# Antibody substitutions against a YCII-related protein

The target is a YCII-related domain-containing protein from Aliiroseovarius, and the sequence here may be one domain of it.

Target sequence: MPKFYMAYHEPTDVPDDKKAEMQAAYKAWIAKYADVFEMPETPFKAQWTVDGDGHREGFKQPMMGFCVINAPDADTALAIASENSFIQMGTIHLAELMEMPKG

The site is mostly helical. It takes in residues from P15 to A25, the pair K32 and Y33, and residues from D73 to M89.

The binder is an antibody Fv, with this starting sequence: VH: EVQLVQSGAEVKKPGSSVKVSCKASGYTFTIHPISWVRQAPGQGLEWMGEILPAVRSTYYAQKFQGRVTITADESTSTAYMELSSLRSEDTAVYYCARLVTKDGWLLYWGQGTLVTVSS VL: NFMLTQPHSVSESPGKTVTISCTRSSGSSFNNFVQWYQQRPGSAPTTVIYRYDKRLSGVPDRFSGSIDSSSNSASLTISGLKTEDEADYYCQSSDLVTRVLVFGGGTKLTVL

Predicted complex (target, then binder):
């Protein structure tokens, strides 16, 4: 089954009572789609950028974490992502993962 | 461009069911939810429920839970709303509309379908 | 869930300004989740304001929206009233957890 990388980007500040509502909605989304996860939500503990000039802490464009889901096609994956409450405060980047041959 | 075209008016007897169709065009049907909203004569707008076609995810207003069934046929890009056990107070214009999931609001509306329930 | 309360009717003369209120019942404060719809007789509703103060493309700039957190209310303001503005106006909000959309009771605007 195709796998889709789902990354959580560029969160905005929201009021505390909205944060609680969004977190409750996110937990409901997790429960609804529990069977599709190849990798569950994996938040970043620490982040670094490495390039030809060296390394530094953090990302220039904020990214909070990711998950990987199984879906039969992109339309299904997009629909699942569109129900995730994170889109109220940020952006989800969705990418279909290439199946790599073993060996 | 984006269009939602609904089935025609219906006259129904109490206790029967009605199934209203909403054919979508001009966008990718499967990845945008469709909501159903009704309006009794001289009354306000009342949200009934929604469906996200690609995953057949449905949500219903508590008032209609158990009487409403919302479905979608991806092959025809058509959503359906079926309301059972009809009563006279179910006489209304029924609208379908495409939901914008960010902030939860309705951007494109169908033309409405009058359902009249009378003996 | 919550309820949205609007005045039943408002009226004002052409060229004047009217404000239609929308008050959320108990619960949390209003968020960016407030929209306004216009409905003329015999027609489907159309969106005029989303995210409490954003005009949909093609909506005249004499339509504006605002939120007052202290009174837990939203307002639609129409300045320079025209006879074509005579319509029913509905506010609407949503619940992120239940996905429920809630409409206000509607306000009939008469332009005399």
């Amino acid at each position: 089954m195709p796998k889709f990388y789902m990354a959580y980007h560029e969160p905005t500040d929201v009021p505390d009572d909205k944060k609680a509502e969004m977190q409750a909605a996110y937990k409901a989304w997790i429960a609804k789609y529990a069977d599709v996860f190849e990798m569950p939500e994996t938040p970043f503990k620490a982040q670094w950028t490495v390039d030809g000039d060296g390394h530094r802490e953090g990302f220039k464009q904020p990214m909070m974490g990711f998950c990987v889901i199984n879906a039969p096609d992109a339309d299904t994956a997009l629909a699942i992502a569109s129900e995730n409450s994170f889109i109220q405060m940020g952006t989800i980047h969705l990418a279909e993962l290439m199946e790599m041959p073993k060996g | 461009e984006v269009q939602l075209v609904q089935s025609g008016a219906e006259v129904k007897k109490p206790g029967s069911s009605v199934k209203v169709s909403c054919k979508a065009s001009g966008y990718t049907f499967t990845i945008h939810p469709i909501s159903w909203v009704r309006q009794a004569p001289g009354q306000g707008l009342e949200w009934m429920g929604e469906i996200l076609p690609a995953v057949r995810s449905t949500y219903y207003a508590q008032k209609f839970q158990g009487r409403v069934t919302i479905t979608a046929d991806e092959s025809t890009s058509t959503a359906y709303m079926e309301l059972s056990s009809l009563r006279s107070e179910d006489t209304a214009v029924y609208y379908c509309a495409r939901l914008v999931t960010k902030d939860g609001w309705l951007l494109y509306w169908g033309q409405g379908t009058l359902v009249t329930v009378s003996s | 869930n919550f309820m949205l309360t609007q005045p039943h009717s408002v009226s004002e003369s052409p060229g004047k300004t009217v404000t239609i209120s929308c008050t959320r019942s108990s619960g949390s404060s209003f968020n960016n989740f407030v929209q306004w719809y216009q409905q003329r007789p015999g027609s489907a509703p159309t969106t005029v304001i989303y995210r409490y103060d954003k005009r949909l493309s093609g909506v005249p700039d004499r339509f504006s929206g605002s939120i007052d957190s202290s009174s837990n209310s939203a307002s639609l303001t129409i300045s320079g009233l025209k006879t074509e503005d005579e319509a029913d106006y509905y506010c609407q909000s949503s619940d992120l957890v239940t996905r429920v959309l809630v409409f206000g009771g509607g306000t009939k605007l008469t332009v005399l």

Heavy-chain residues carry the prefix H:, light-chain residues L:, and target residues none. Numbering is sequential along each chain. All structures and outcomes here are computed, and none has been confirmed by experiment.

## Mutant 1

Q: What does G to Y at position H:104, in CDR-H3, do to the starting design?

A: The modelled interface improves greatly. Glycine makes no consistent contact, whereas the tyrosine rests against Q88, probably covering surface that was left open. Elsewhere, H:Y59 gains a hydrogen bond to E83. This becomes the best design so far.

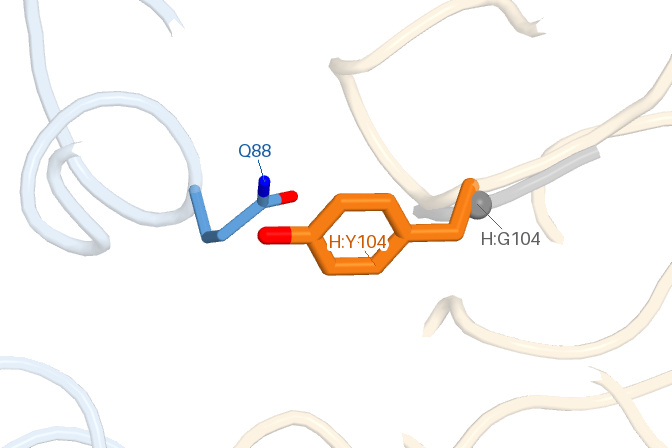
G to Y at H:104 beside Q88, with the old residue gray, the new one orange and the target's residues blue. Dashes in these pictures mark polar contacts in a single prediction; the description keeps to bonds found in a majority of the models.

## Mutant 2

Q: How do S to D at position L:28 (CDR-L1) and L to G at position L:96 (CDR-L3) affect the best design so far?

A: They give a far poorer predicted binder and are dropped. L:S28 lies against D17 and hydrogen-bonds to K18 and E21, while L:L96 contacts E21 and M22. The mutant cannot be placed reliably. Aspartate may be repelled by the two acids, and glycine removes a hydrophobic side chain.

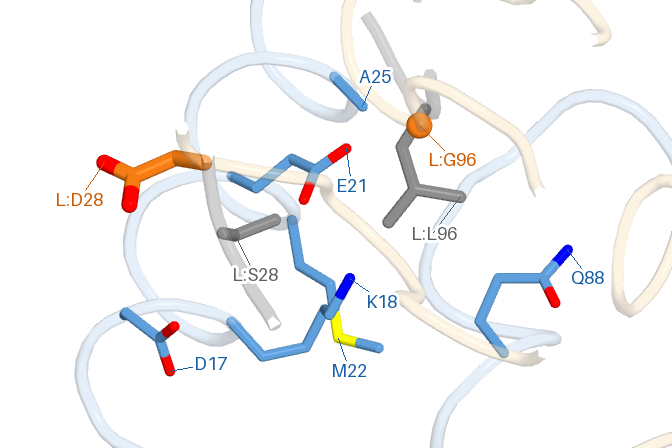
S to D at L:28 and L to G at L:96, laid onto the earlier pose near D17, K18, E21 and M22.

## Mutant 3

Q: What if L to G at position L:96 comes instead with D to N at position L:95, its CDR-L3 neighbor?

A: The calculation strongly disfavors the pair. Asparagine removes a negative charge near E21, which should be welcome, but glycine gives up the leucine's packing and its backbone hydrogen bond to E21. Although L:V97 picks up E21 and M22, contacts with D17, K18 and K32 are lost elsewhere. The missing leucine is the likelier cause, though it is not tested alone.

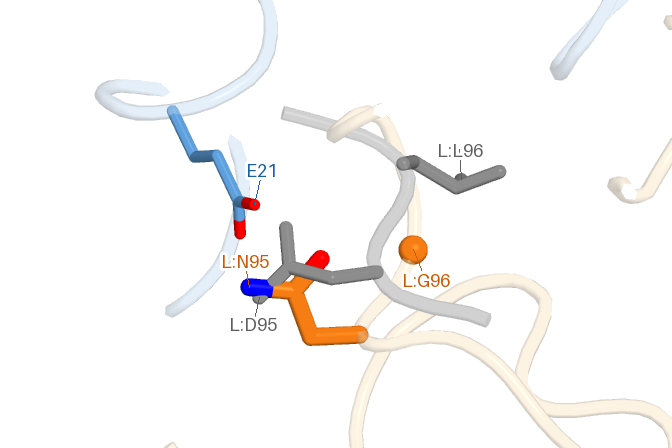
D to N at L:95 and L to G at L:96 near E21, with the old binder laid onto the new pose.

## Mutant 4

Q: What follows from K to V at position H:102 (CDR-H3) with S to R at position L:28?

A: The mutant is expected to be a much weaker binder. H:K102 hydrogen-bonds to the backbone of I87, which a valine side chain cannot do, and arginine may crowd the serine's place beside K18. No dependable complex emerges to check either idea.

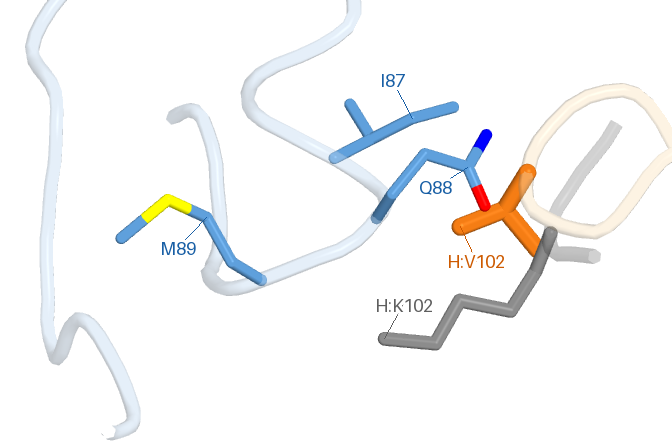
K to V at H:102, laid onto the earlier pose beside I87, Q88 and M89.

## Mutant 5

Q: How does S to D at position L:28 fare alongside R to G at position L:99 (CDR-L3)?

A: By the model, this mutant is far less likely to bind. Its placement is uncertain, but glycine cannot keep the salt bridge from L:R99 to E83. Both substitutions also make the binder more negative, plausibly a poor match for a site rich in acids.

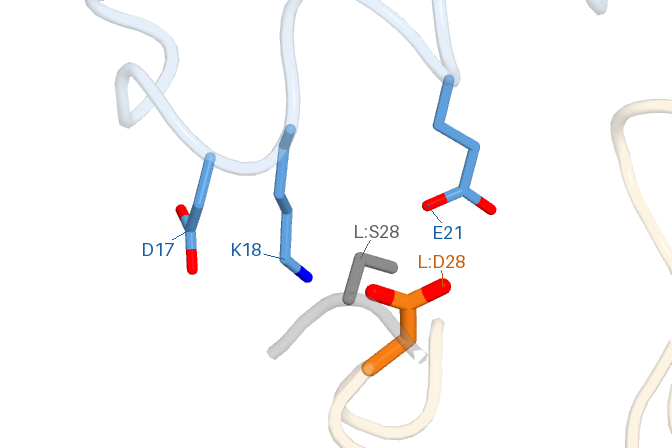
S to D at L:28, with D17, K18 and E21.

## Mutant 6

Q: What is the effect of L to E at position H:52 (CDR-H2) plus Y to N at position H:104?

A: The result is a much poorer predicted binder, with no trustworthy pose. The leucine sits against A79 and E83, so glutamate would bring one acid up to another. Asparagine removes the ring that covers Q88. Either change could be responsible.

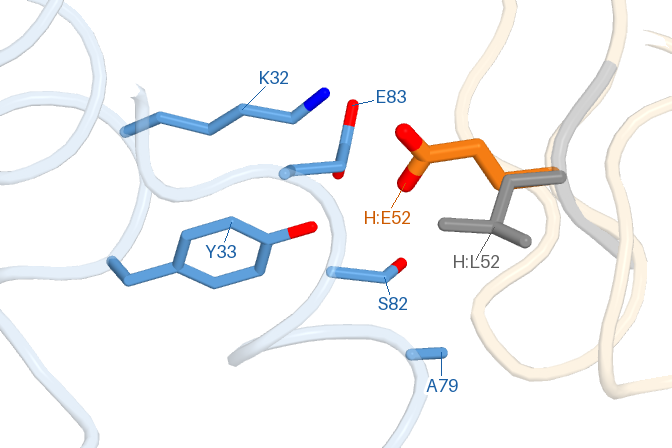
L to E at H:52, laid onto the earlier pose near K32, A79, S82 and E83.

## Mutant 7

Q: What happens with T to N at position H:101 (CDR-H3) and V to W at position L:97 (CDR-L3)?

A: Predicted binding is about the same. H:N101 keeps the backbone hydrogen bond to Q88. Where valine touches A24 and A25, tryptophan reaches V14, K18, E21, M22, S85, Q88 and M89. H:Y59 gains packing against E83 but loses its bond to K32, while H:L52 loses contact with E83 and L:S28 with D17. Gains and losses may cancel, and neither substitution is kept.

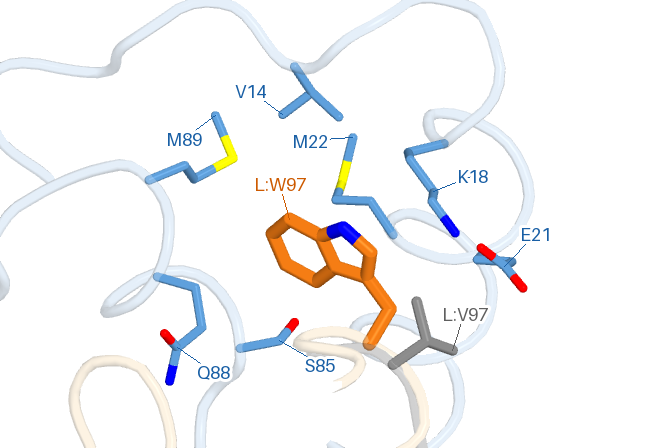
V to W at L:97 among V14, K18, E21, M22, S85, Q88 and M89, with the old binder laid onto the new pose.

## Mutant 8

Q: In CDR-L1, what comes of S to R at position L:29 and F to Y at position L:33?

A: The modelled interface deteriorates sharply. The backbone of L:S29 hydrogen-bonds to D17 and K18, but arginine only grazes D17. L:F33 lies against K18, M22 and Q88, of which tyrosine keeps just K18, perhaps because its hydroxyl fits poorly there. L:S28 also loses its packing against D17, and L:L96 against M22.

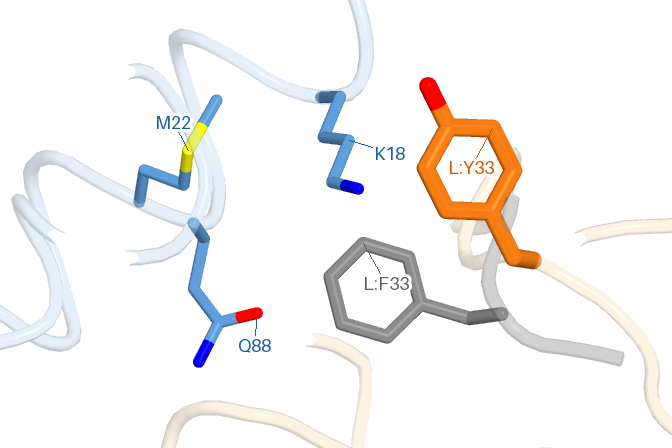
F to Y at L:33, with K18, M22 and Q88.

## Mutant 9

Q: How does the design respond to Y to F at position H:104 and S to N at position L:29?

A: The calculation has no clear preference, so the best design so far stands. Phenylalanine meets Q88 more lightly than tyrosine does. Asparagine hydrogen-bonds to D17 in place of the serine's backbone bonds to D17 and K18, and L:L96 gains contact with A25. Keeping a ring and a small polar group seems to be tolerated.

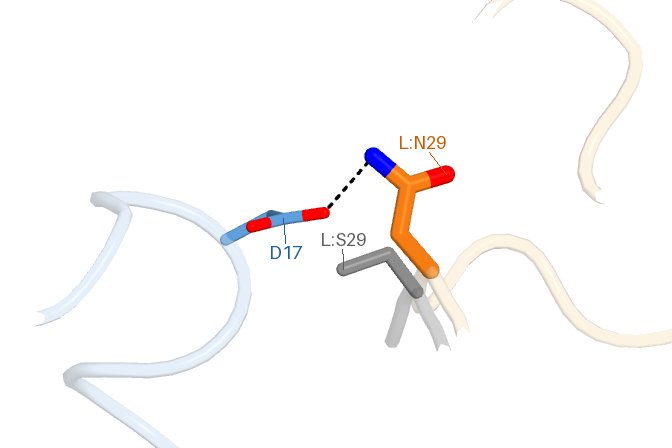
S to N at L:29, beside D17.

## Mutant 10

Q: What do K to S at position H:102 and F to E at position L:33 do together?

A: Much weaker binding is expected, and the model settles on no clear arrangement. Serine is probably too short to reach the I87 backbone as lysine does. Glutamate puts a charge where a nonpolar ring meets K18, M22 and Q88, a cost that pairing with K18 may not repay.

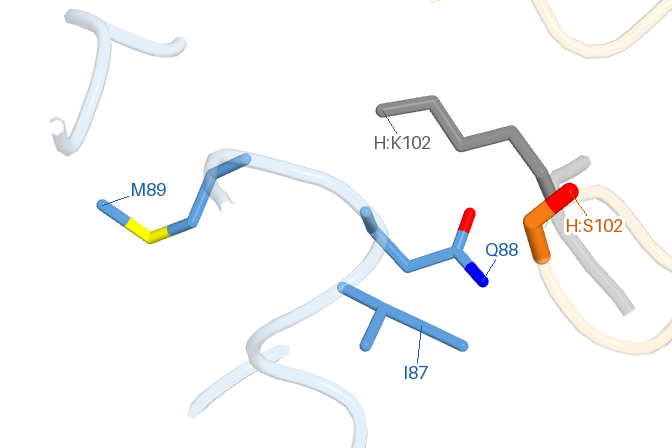
K to S at H:102, with I87, Q88 and M89.

## Mutant 11

Q: In CDR-H1, what is the effect of T to N at position H:28 and T to R at position H:30?

A: The mutant is a better predicted binder and becomes the best design so far. H:T28 only brushes D75, whereas asparagine hydrogen-bonds to it. At H:30, a hydrogen bond to D75 gives way to salt bridges with D73 and D75, plus packing against D75. A long, positive side chain appears to suit this acidic patch, though the two contributions cannot be separated.

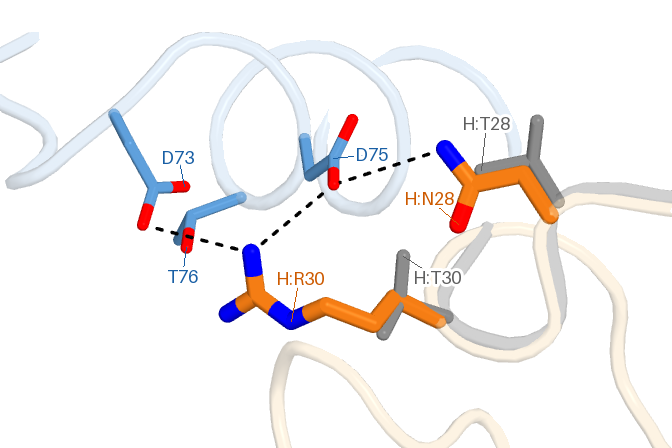
T to N at H:28 and T to R at H:30, with D73, D75 and T76.

## Mutant 12

Q: In CDR-L3, how do S to K at position L:94 and R to H at position L:99 fare?

A: They are disfavored by the calculation. Lysine, like the serine before it, hardly reaches E21. Histidine, shorter than arginine and mostly neutral, reduces the E83 salt bridge to a glancing contact, which probably accounts for the decline. L:V97 also loses touch with A25.

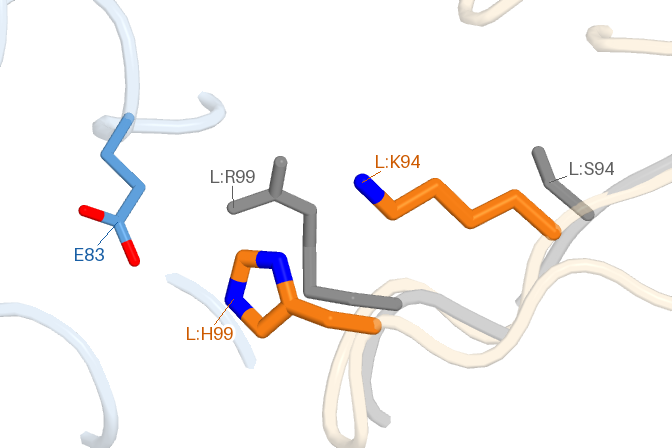
S to K at L:94 and R to H at L:99, with E83.

## Mutant 13

Q: What results from L to I at position H:52 with R to E at position L:99?

A: Binding becomes far less likely, by the model, and no reliable pose is found. Both original residues contact E83. Glutamate would turn the attraction at L:99 into repulsion, the more obvious liability, although isoleucine's different branching could also disturb packing against A79 and E83.

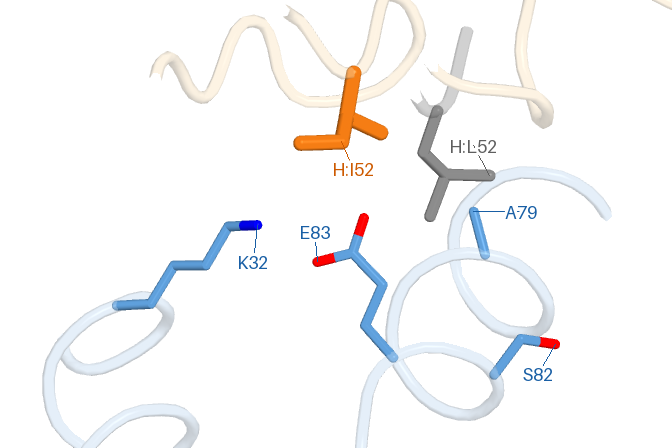
L to I at H:52, with K32, A79, S82 and E83.

## Mutant 14

Q: What about T to V at position H:101 with N to G at position L:31 (CDR-L1)?

A: The modelled interface improves, and both substitutions join the best design so far. Valine has a methyl where threonine has a hydroxyl. It retains the backbone hydrogen bond to Q88 and now nestles against S82 and I87. Glycine largely gives up the asparagine's contacts with P15 and K18. The new nonpolar packing is the likelier source of the gain, but neither substitution is tested alone.

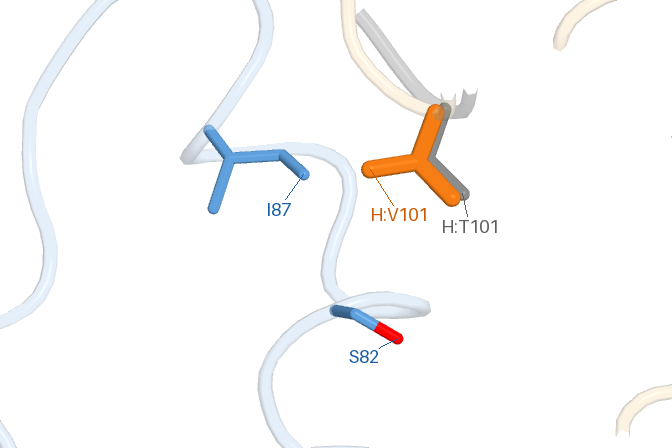
T to V at H:101, with S82 and I87.

## Mutant 15

Q: What does K to R at position H:102 do on its own?

A: Expected binding hardly changes, and lysine stays. It hydrogen-bonds to the backbone of I87 and Q88, while arginine only skims them. The contacts do not explain why this costs so little, though the retained positive charge may matter.

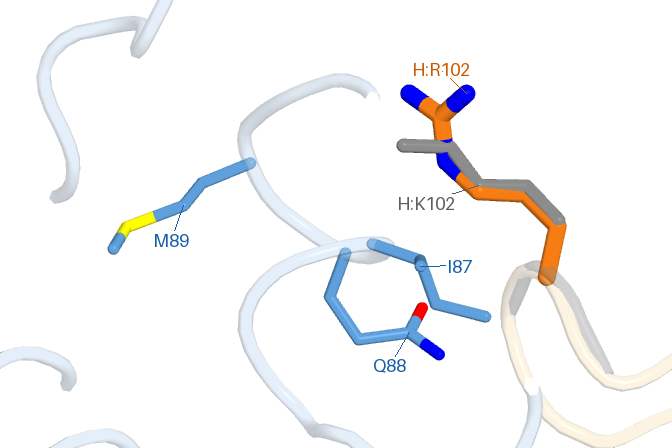
K to R at H:102, with I87, Q88 and M89.

## Mutant 16

Q: How does N to H at position H:28 compare with the best design so far?

A: The two are about level in the calculation, and asparagine is retained. Histidine preserves the hydrogen bond to D75 and adds packing against it, with no evident benefit. Either polar side chain seems able to serve this aspartate.

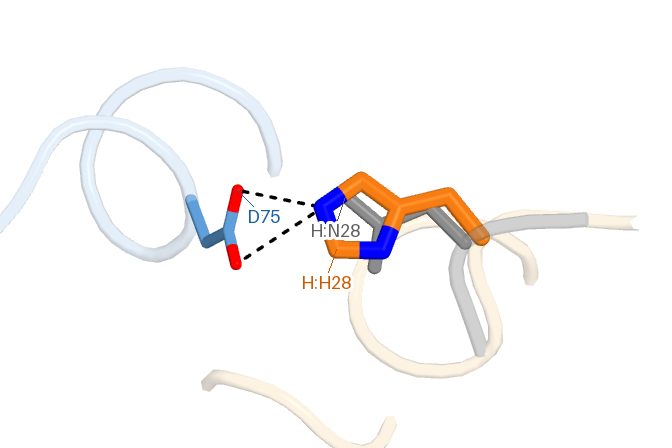
N to H at H:28, beside D75.

## Mutant 17

Q: What follows from L to G at position H:52 and F to S at position L:30 (CDR-L1)?

A: This is a far poorer predicted binder. Glycine loses the leucine's contacts with A79 and E83, and H:Y104 loses both its packing and a hydrogen bond at Q88. L:R24 no longer sits near the like-charged K18, but that does not compensate. Because L:30 scarcely meets the target in either form, the missing leucine is the more probable cause.

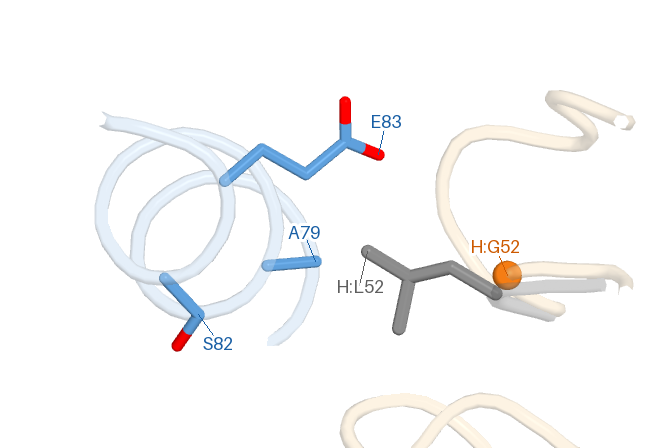
L to G at H:52, with A79, S82 and E83.

## Mutant 18

Q: What happens with A to Q at position H:54 (CDR-H2) and L to K at position L:96?

A: The pair is heavily disfavored by the calculation, which leaves the binder's placement unresolved. H:A54 lies just within reach of D75, T76 and A79, where glutamine may lack room. L:L96 rests against K18, E21 and M22. Lysine there might pair with E21, but would also put a positive charge beside K18 and the nonpolar M22.

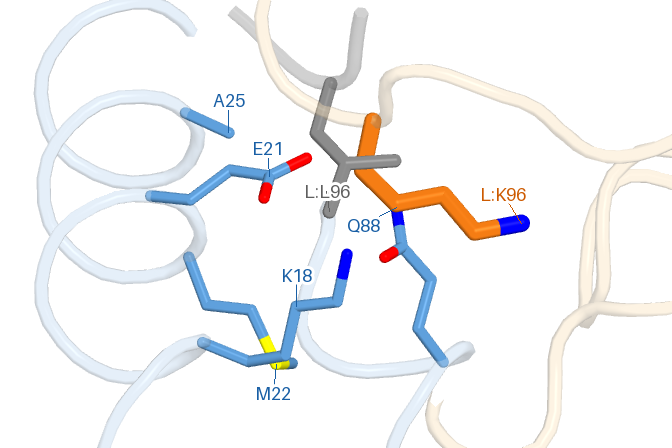
L to K at L:96, with K18, E21, M22, A25 and Q88.

## What the target wants from a binder

The best design overall is mutant 14, a far better predicted binder than the start. It carries H:N28, H:R30, H:V101, H:Y104 and L:G31.

Final sequence: VH: EVQLVQSGAEVKKPGSSVKVSCKASGYNFRIHPISWVRQAPGQGLEWMGEILPAVRSTYYAQKFQGRVTITADESTSTAYMELSSLRSEDTAVYYCARLVVKDYWLLYWGQGTLVTVSS VL: NFMLTQPHSVSESPGKTVTISCTRSSGSSFGNFVQWYQQRPGSAPTTVIYRYDKRLSGVPDRFSGSIDSSSNSASLTISGLKTEDEADYYCQSSDLVTRVLVFGGGTKLTVL

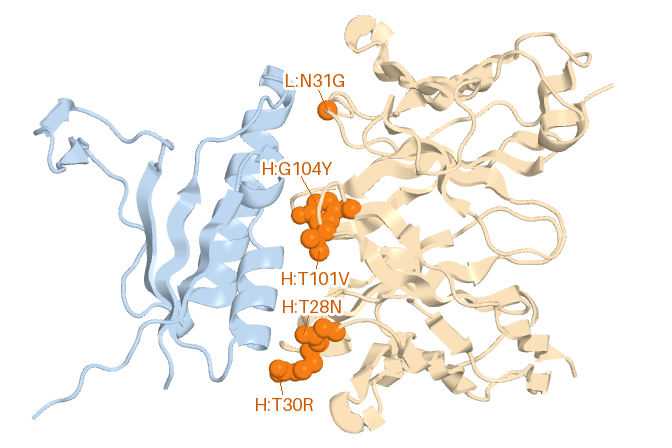
The final complex, with the target pale blue, the binder pale orange and side chains that differ from the start as orange spheres.

Around I87 and Q88, the predictions favor close packing by CDR-H3. Tyrosine at H:104 is the only gain traced to a single substitution, and phenylalanine appears tolerated. The preferred loop also has a small nonpolar side chain at H:101 and lysine or arginine at H:102.

At the target's acids, the predictions favor positive charges and hydrogen-bond donors: arginine at H:30 for D73 and D75, asparagine or histidine at H:28 for D75, and arginine at L:99 for E83. H:S57 and H:Y59 also bond to K32 and E83, though neither is varied.

The favored designs keep leucine at H:52 against A79 and E83, and both L:L96 and L:F33 against K18 and M22. They have small polar residues at L:28 and L:29, near D17.

The calculation disfavors mutants that cut either leucine to glycine, put charges at these nonpolar positions, replace L:R99, or bring aspartate to L:28 or arginine to L:28 or L:29. These warnings all rest on paired substitutions, so individual blame is inferred. Extra contact alone, as with tryptophan at L:97, need not improve predicted binding.